A lysine on a loop beside a pair of glycines is the most distinctive residue of this site, on a DUF3224 domain-containing protein from Pseudoteredinibacter isoporae. The binder is an antibody Fv. All structures and outcomes here are model predictions, and experiments might show different effects on binding.

Target sequence: MALTINAQVQVQQWDEHEYMEGTNIHKQSQADIKQRYSGDLEGSSELRYLMSYPDETQAKFVGFEHVSGDWQGKPFGLVLEHHGEFKNGVASSQFEVLSASGAFAHHLGHGRFAAGKGGSFSFELELEER

Starting binder: VH: EVKLQESGAELVKPGASVKLSCKASGYTYTNNSIDWVKQRPGQGLEWIGNIWHVNGFTNYNEKFKNKATLTVDTSSSTAYMQLSSLTSDDSAVYYCARYVLEETDDTWVEYIFWGQGTSVTVSS VL: DIVMTQSQKFMSTSVGDRVSITCKASQNILFTISWYQQKPGKSPKPLIYWDDTRFTGVPDRFTGSRSGTDFTLTISNVQSEDLADYFCEQESFFSTTFGAGTKLELK

In silico complex, binder last:
């Protein structure tokens, strides 16, 4: 049986550092990000993305997000693996649940997000029992 | 068609508060932001802050953090801005704007809808 | 904080001309900019988002472009109804910044 989780996410901190120099085509950076969740999930997350910029307005990113908080009053933890892009002013990701704890300990899942302007976006997660 | 209806003009005394409203009608998106923008006569646009309709998350311009309070009533599709401790510097037109990012097929389209503005005049 | 500078407060033109309105960011930005048109007593009208994408219904004589921190709105074949104020806008995760505006006037 599928469980659909809908939440709103707010970026609270974005700390990005270039880590490769000497290339004339691609900027490479690491972003450390903190976020707040509300809605079906009440909590926070910390993310690390590796970013690759083919030009000034586009990026590809991969990374891991550690989410913790409460669902229906029950504690949970999630580790999400993101594969995403920033293109045409939109950051989007397809992600998989790598591990889960608490309320979601026996679930597998995947989800996505798409973020336009601001630091706030919708988050959709589909969970299934193992 | 989305329409934004802002509340009517306000004439208020210094030191008072005022609460402006911005109601969406027509097709309404559940996940969108409402931005508030100030424009003094003959001046440019100044961003006050935004609020996300579904959960009330806010971001404020630091200049307005102690001046404006943004709220939403999701059941009526109405956003509110309260301006406190009014002075003559607060006399301006205040716009609301609703931002939407919509996914169509395999792409995204951005929409932004502006209200007609609310004039606030602080008597001196 | 990012400052968006429109160095020309006024520009004079004639119907049929091609004009370019510029906006400069104080530093490189990851995010894109938007352009708005505003006539006296009216709310802003959206023209361009994502640096160069027209909002629905905007005539194709309006084009946007970007080179580094320099952003340009170009109006080809200026019409009398294009005489207005033009603002650039940049949004970060935490704030939005408008340029001060450029007024396009008839010679």
């Amino acid at each position: 049986m599928a469980l659909t989780i809908n939440a709103q996410v707010q970026v609270q901190q974005w700390d990005e550092h270039e880590y490769m120099e000497g290339t004339n085509i691609h900027k490479q950076s690491q972003a450390d990000i903190k976020q707040r969740y509300s809605g079906d999930l009440e909590g926070s997350s910390e993310l690390r993305y590796l970013m690759s910029y083919p030009d000034e307005t586009q990026a590809k990113f991969v990374g891991f997000e550690h989410v913790s908080g409460d669902w229906q009053g029950k504690p949970f933890g999630l580790v999400l693996e993101h594969h995403g892009e920033f293109k045409n002013g939109v950051a989007s990701s397809q992600f998989e649940v790598l591990s889960a704890s608490g309320a979601f300990a026996h679930h597998l899942g995947h989800g996505r997000f798409a973020a336009g302007k601001g630091g706030s976006f919708s988050f959709e997660l589909e969970l299934e029992e193992r | 068609e989305v329409k934004l209806q802002e509340s009517g003009a306000e004439l208020v005394k210094p030191g008072a508060s005022v609460k402006l409203s911005c109601k969406a009608s027509g097709y309404t998106y559940t996940n969108n932001s409402i931005d508030w923008v100030k424009q003094r006569p003959g001046q440019g646009l100044e961003w006050i802050g935004n609020i996300w309709h579904v959960n009330g998350f806010t971001n404020y311009n630091e200049k307005f953090k102690n001046k404006a309070t943004l709220t939403v009533d999701t059941s009526s599709s109405t956003a509110y801005m309260q301006l406190s401790s009014l002075t003559s510097d607060d006399s301006a037109v205040y716009y609301c704007a609703r931002y939407v990012l919509e996914e169509t097929d395999d792409t995204w389209v951005e929409y932004i809808f502006w209200g007609q503005g609310t004039s606030v005049t602080v008597s001196s | 904080d990012i400052v968006m500078t429109q160095s020309q407060k006024f520009m004079s033109t004639s119907v049929g001309d091609r004009v370019s309105i510029t906006c400069k960011a104080s530093q490189n930005i990851l995010f894109t900019i938007s352009w708005y048109q505003q006539k006296p007593g009216k709310s802003p009208k959206p023209l361009i988002y994502w640096d160069d994408t027209r909002f629905t219904g905007v005539p194709d004589r309006f084009t946007g472009s970007r080179s580094g921190t320099d952003f340009t709105l170009t109006i080809s074949n200026v019409q009398s109804e294009d005489l207005a104020d033009y603002f650039c806008e940049q949004e970060s995760f935490f704030s939005t910044t408008f340029g001060a505006g450029t007024k396009l006037e008839l010679k």

The prefixes H: and L: mark the binder's heavy and light chains, numbered sequentially along each, and unprefixed residues belong to the target. The lysine is Lys117, which initially pairs with H:Glu110, L:Glu89 and L:Glu91. Each mutant is compared with the template, meaning the best design so far.

What happens when H:W52F, L:T32S and L:F93W are made together?

Prediction: The mutant ranks about the same, and the template stays. In CDR-H2, H:Phe52 keeps the tryptophan's contact with Ser120 and adds Gly118, while L:Ser32 gives up a faint touch on Gly89. In CDR-L3, L:Trp93 covers Val11, Trp14 and Gly119 as the phenylalanine does, and also reaches Ala115. Both aromatic positions seem to tolerate a different ring, although opposing effects could be cancelling.

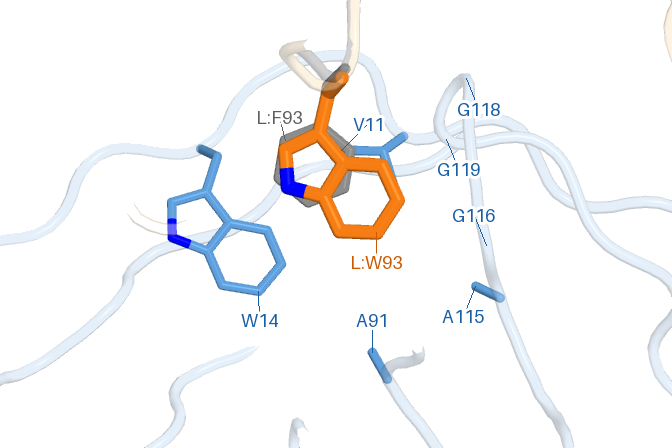
L:F93W is shown near Val11, Trp14, Ala115 and Gly119, with the old side chain gray, the new one orange and target residues blue. The close-ups each come from a single predicted structure, whose polar contacts are dashed; the text goes by what most predictions agree on, which may be fewer bonds.

How does L:W50L in CDR-L2 fare?

Prediction: It is disfavored by the calculation and is dropped. L:Trp50 lies against Asn88, Gly89 and Val90 and hydrogen-bonds to the Asn88 backbone. Leucine, lacking the broad ring and its NH donor, keeps only the packing on Asn88. Contacts shift elsewhere too: Lys117 loses its salt bridge to L:Glu91, and its backbone bonds to H:Glu110 instead of H:Tyr99.

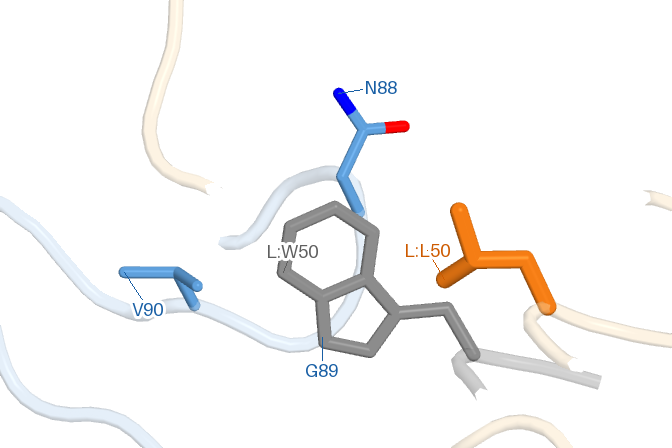
L:W50L is shown beside Asn88, Gly89 and Val90.

What comes of combining H:Y99V, L:D51A and L:F93L?

Prediction: The mutant ranks far worse and is set aside. In the template, H:Tyr99 of CDR-H3 rests on Lys117 and bonds to its backbone, L:Asp51 grazes Thr57, and L:Phe93 covers Val11, Trp14 and Gly119. The mutant cannot be placed reliably on the target, so its contacts are unknown. Removing two interface rings may be too costly, but no single replacement can be blamed.

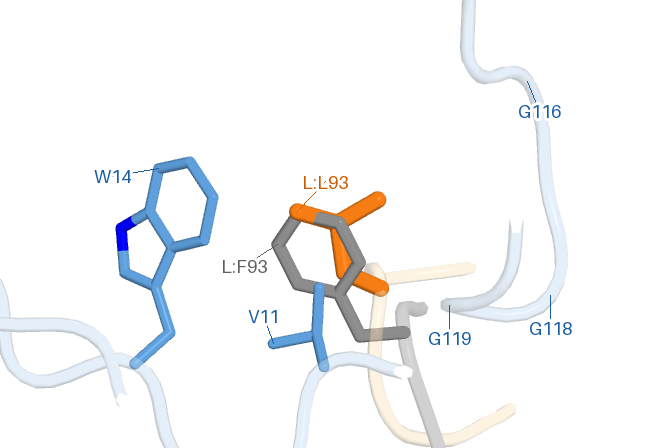
L:F93L is shown with Val11, Trp14, Gly118 and Gly119.

And the combination of H:W108I, L:F55Y and L:F94N?

Prediction: The modelled interaction gets weaker, so none is kept. H:Trp108 in CDR-H3 spans Val90 and Ala114, whereas isoleucine reaches only Val90. L:Phe94 lies along Val11, Gln12 and Gln13, where the small, polar asparagine finds no lasting contact. Neither residue at L:55 engages the target. The salt bridge from L:Arg66 to Glu56 also disappears. Lost aromatic coverage is a plausible cause, though the replacements are not separated.

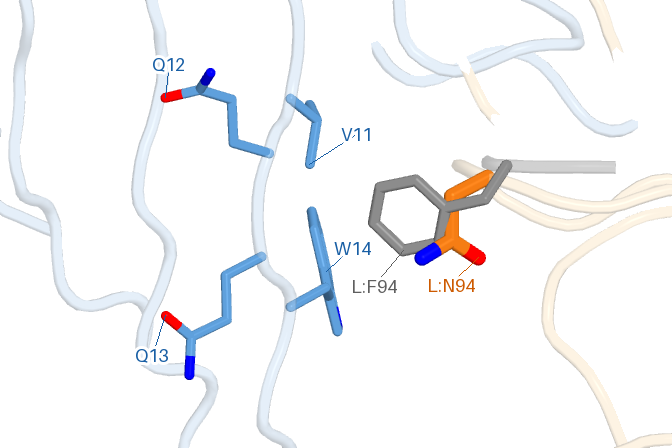
L:F94N is shown alongside Val11, Gln12, Gln13 and Trp14.

What does L:E91T do in CDR-L3?

Prediction: This mutant is predicted to bind better and becomes the template. Threonine still packs against Lys117 but forfeits the glutamate's salt bridge and its hydrogen bond to the Gly118 backbone. Those losses do not explain a gain. One possibility is that, with H:Glu110 and L:Glu89 already serving the lysine, another carboxylate costs more in repulsion and lost hydration than it returns.

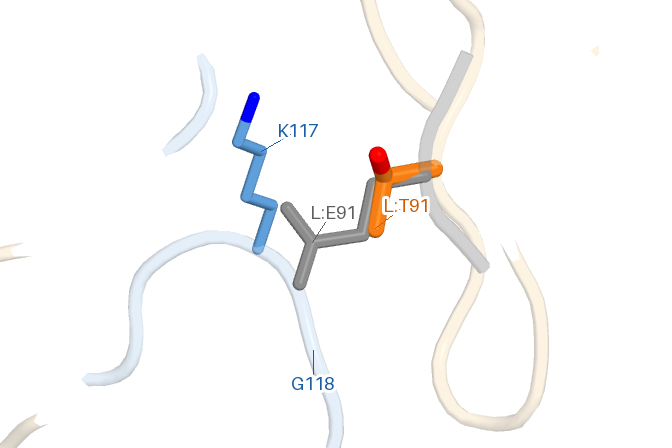
L:E91T is shown next to Lys117 and Gly118.

How do H:L101V, L:L30Y and L:F93L perform together?

Prediction: They are strongly disfavored by the calculation, and the template stands. Shortening H:Leu101 in CDR-H3 to valine loses Val90 and leaves only a brush with Gly116. In CDR-L1, tyrosine trades L:Leu30's contact with Phe86 for Lys27 and Glu56, keeping Tyr53. L:Leu93 retains Trp14 and Gly119 but loses Val11 and a main-chain hydrogen bond to Gly119. Backbone bonds to Lys117 and Glu56 go as well. Uncovering the two target valines may matter, but the blame cannot be divided.

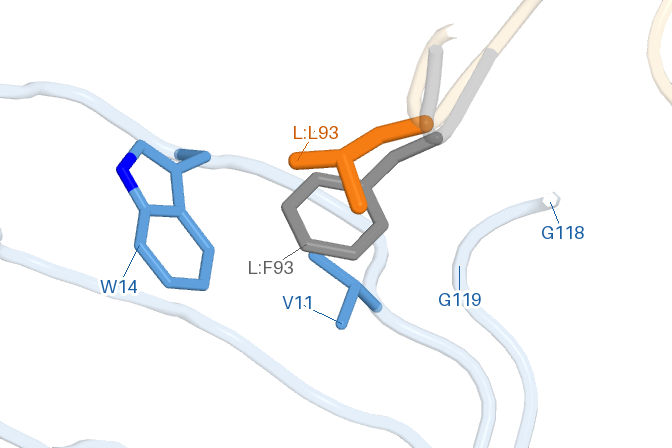
L:F93L is shown among Val11, Trp14, Gly118 and Gly119.

What is the effect of H:N55S in CDR-H2?

Prediction: It ranks better and is carried forward. In the current template, H:Asn55 only skims Gln8, Ser38 and Ser120. Serine settles against Gln8, and nearby H:Phe57 picks up Val9, although L:Phe94 loses Gln13. The shorter side chain may let the loop sit closer to this strand.

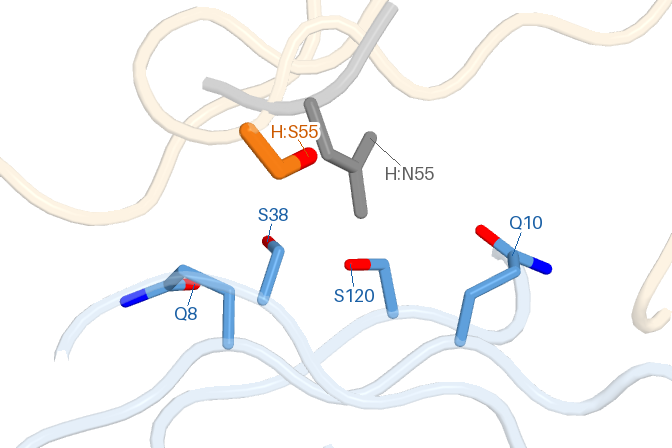
H:N55S is shown with Gln8, Gln10, Ser38 and Ser120.

What follows from adding a hydroxyl with H:F57Y?

Prediction: The modelled interaction weakens, and phenylalanine stays. H:Phe57 spreads across Gln8, Val9, Gln10 and Arg36, but tyrosine holds only Gln10, and H:Ser55 slips off Gln8. The hydroxyl probably finds no room or partner in that position, displacing the ring.

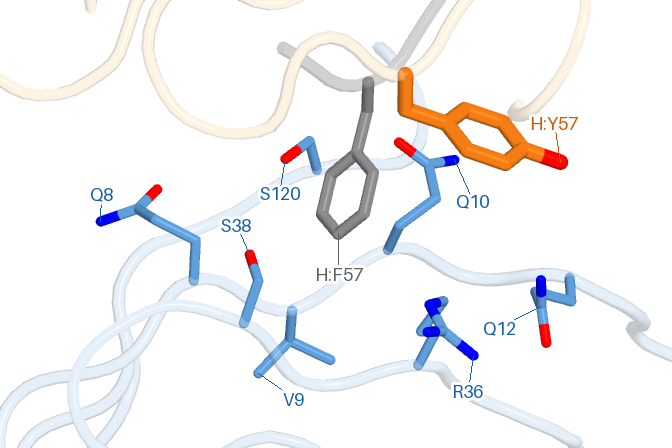
H:F57Y is shown near Gln8, Val9, Gln10 and Arg36.

How does the isomer swap L:L30I turn out?

Prediction: The ranking is essentially unchanged, so leucine remains. Both side chains pack against Tyr53, which suggests that this contact is indifferent to where the side chain branches.

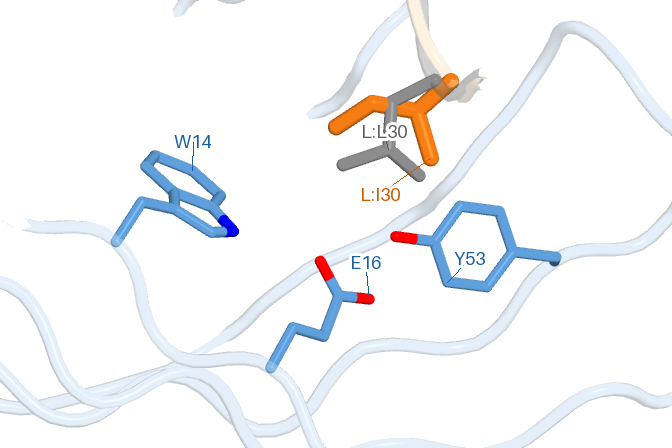
L:L30I is shown with Trp14, Glu16 and Tyr53.

What about a small polar residue in CDR-L2, with L:W50S?

Prediction: The mutant is predicted to bind worse and is not kept. Serine hardly reaches Asn88, losing the backbone hydrogen bond and the packing on Gly89 and Val90. Together with the leucine result, this suggests that neither hydrophobicity nor a hydrogen-bond donor suffices, and that tryptophan suits the spot by combining both with reach.

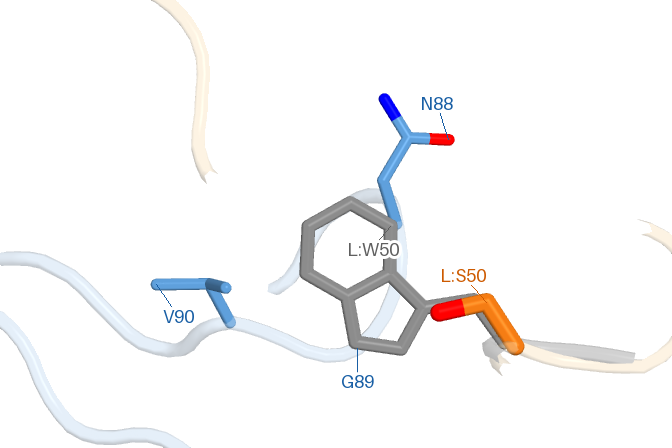
L:W50S is shown facing Asn88, Gly89 and Val90.

What happens when H:N31Q and H:S33Y in CDR-H1 accompany H:Y99V?

Prediction: The combination is favored by the calculation and becomes the template. Where H:Asn31 makes only glancing contacts, the longer glutamine hydrogen-bonds to the backbones of Ala114 and Ser122 and packs on Phe121 and Ser122. H:Tyr33 lies against Lys117 and Gly118, which the serine does not engage. H:Val99 surrenders the tyrosine's hydrogen bond and scarcely meets Lys117.

Elsewhere, H:Asn50 and H:Trp52 gain bonds to the Gly118 backbone and H:Thr58 gains one to Gln10, while L:Leu30 leaves Tyr53. The new tyrosine may take over from the old one, which could explain why H:Y99V is accommodated here despite featuring in an earlier, much poorer mutant. The credit belongs to the set as a whole.

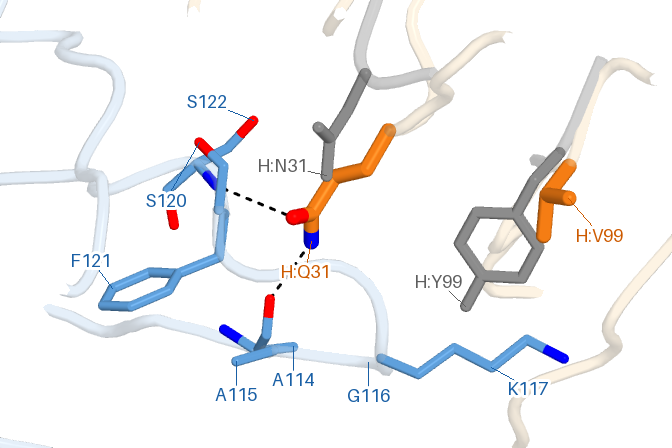
H:N31Q and H:Y99V are shown with Ala114, Lys117, Phe121 and Ser122.

What does a larger side chain do in CDR-H3, with H:L101Y?

Prediction: It ranks worse, and leucine is retained. Tyrosine leaves Val90 for Phe121, which H:Trp52 and H:Trp108 now also touch. L:Leu30 moves from Trp14 to Tyr53, L:Trp50 loses Gly89, and the hydrogen bond from L:Ser34 to Lys117 breaks. The ring seems too bulky for leucine's place, and the new packing apparently does not compensate.

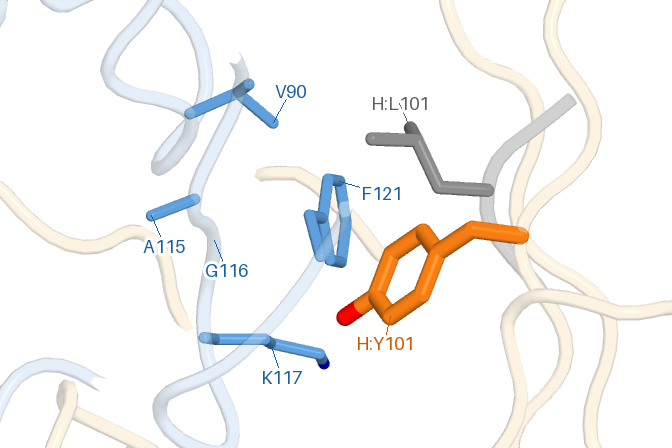
H:L101Y is shown with Val90, Lys117 and Phe121.

How does removing a side chain with L:F93G play out?

Prediction: The modelled interaction becomes much weaker, so the template is unchanged. Glycine abandons Val11, Trp14 and Gly119 and only grazes Gly118 and Ser120. Hydrogen bonds from H:Asn50 to Gly118, L:Ser34 to Lys117 and L:Gly68 to Glu56 vanish too. The ring probably anchors the wider interface, and glycine may also loosen the loop. This fits the level result of the mutant with tryptophan here and the poor results of those with leucine.

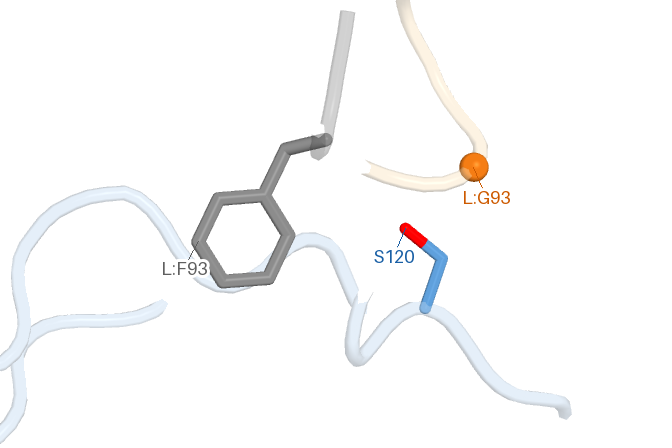
L:F93G is shown near Ser120, with the old binder laid onto the new pose.

What is the result of H:L101S?

Prediction: It ranks far worse and is discarded. Serine replaces the leucine that packs on Val90, and no dependable pose emerges from which to read new contacts. The valine and tyrosine mutants also lose Val90 and rank lower, so this position appears to need a nonpolar side chain of about leucine's size.

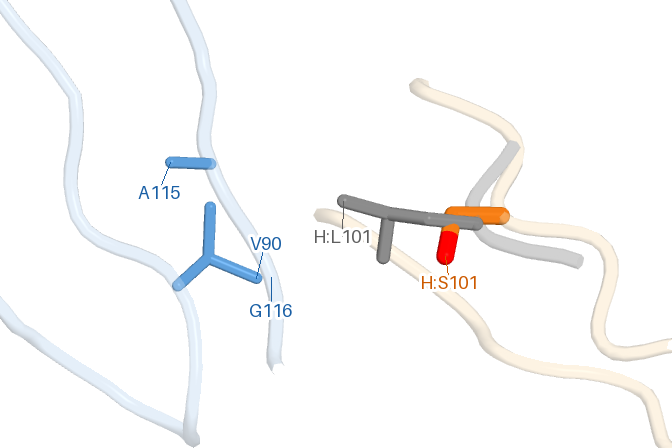
H:L101S is shown with Val90, Ala115 and Gly116, the mutant laid onto the template's pose.

The best design overall carries H:N31Q, H:S33Y, H:N55S, H:Y99V and L:E91T. It ranks far better than the starting binder, and its interface is predicted with confidence.

Its sequence: VH: EVKLQESGAELVKPGASVKLSCKASGYTYTQNYIDWVKQRPGQGLEWIGNIWHVSGFTNYNEKFKNKATLTVDTSSSTAYMQLSSLTSDDSAVYYCARVVLEETDDTWVEYIFWGQGTSVTVSS VL: DIVMTQSQKFMSTSVGDRVSITCKASQNILFTISWYQQKPGKSPKPLIYWDDTRFTGVPDRFTGSRSGTDFTLTISNVQSEDLADYFCEQTSFFSTTFGAGTKLELK

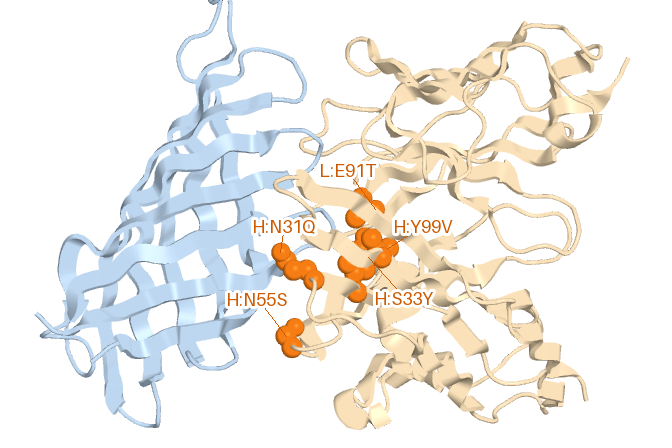
The whole final complex is shown with the target pale blue, the binder pale orange and the side chains that differ from the start as orange spheres.

What, then, does this target want from a binder?

The predictions favor well-fitted nonpolar side chains around the Lys117 loop: an aromatic ring at L:93 against Val11, Trp14 and Gly119, leucine at H:101 on Val90, tryptophan at L:50 along Asn88 to Val90, and phenylalanine at H:57 across Gln8 to Gln10, with a small serine at H:55. H:Trp108 and L:Phe94 look worth keeping, though they are only tested together. L:30 accepts leucine or isoleucine.

At Lys117 itself, the calculation favors neutral threonine at L:91 alongside the salt bridges from H:Glu110 and L:Glu89. It also favors H:Gln31, H:Tyr33 and H:Val99 as a set, which brings new hydrogen bonds to the target's backbone. The changes it argues against are shrinking L:93 or L:50, making H:101 smaller or bulkier, adding a hydroxyl at H:57, and crowding the lysine with another acid at L:91.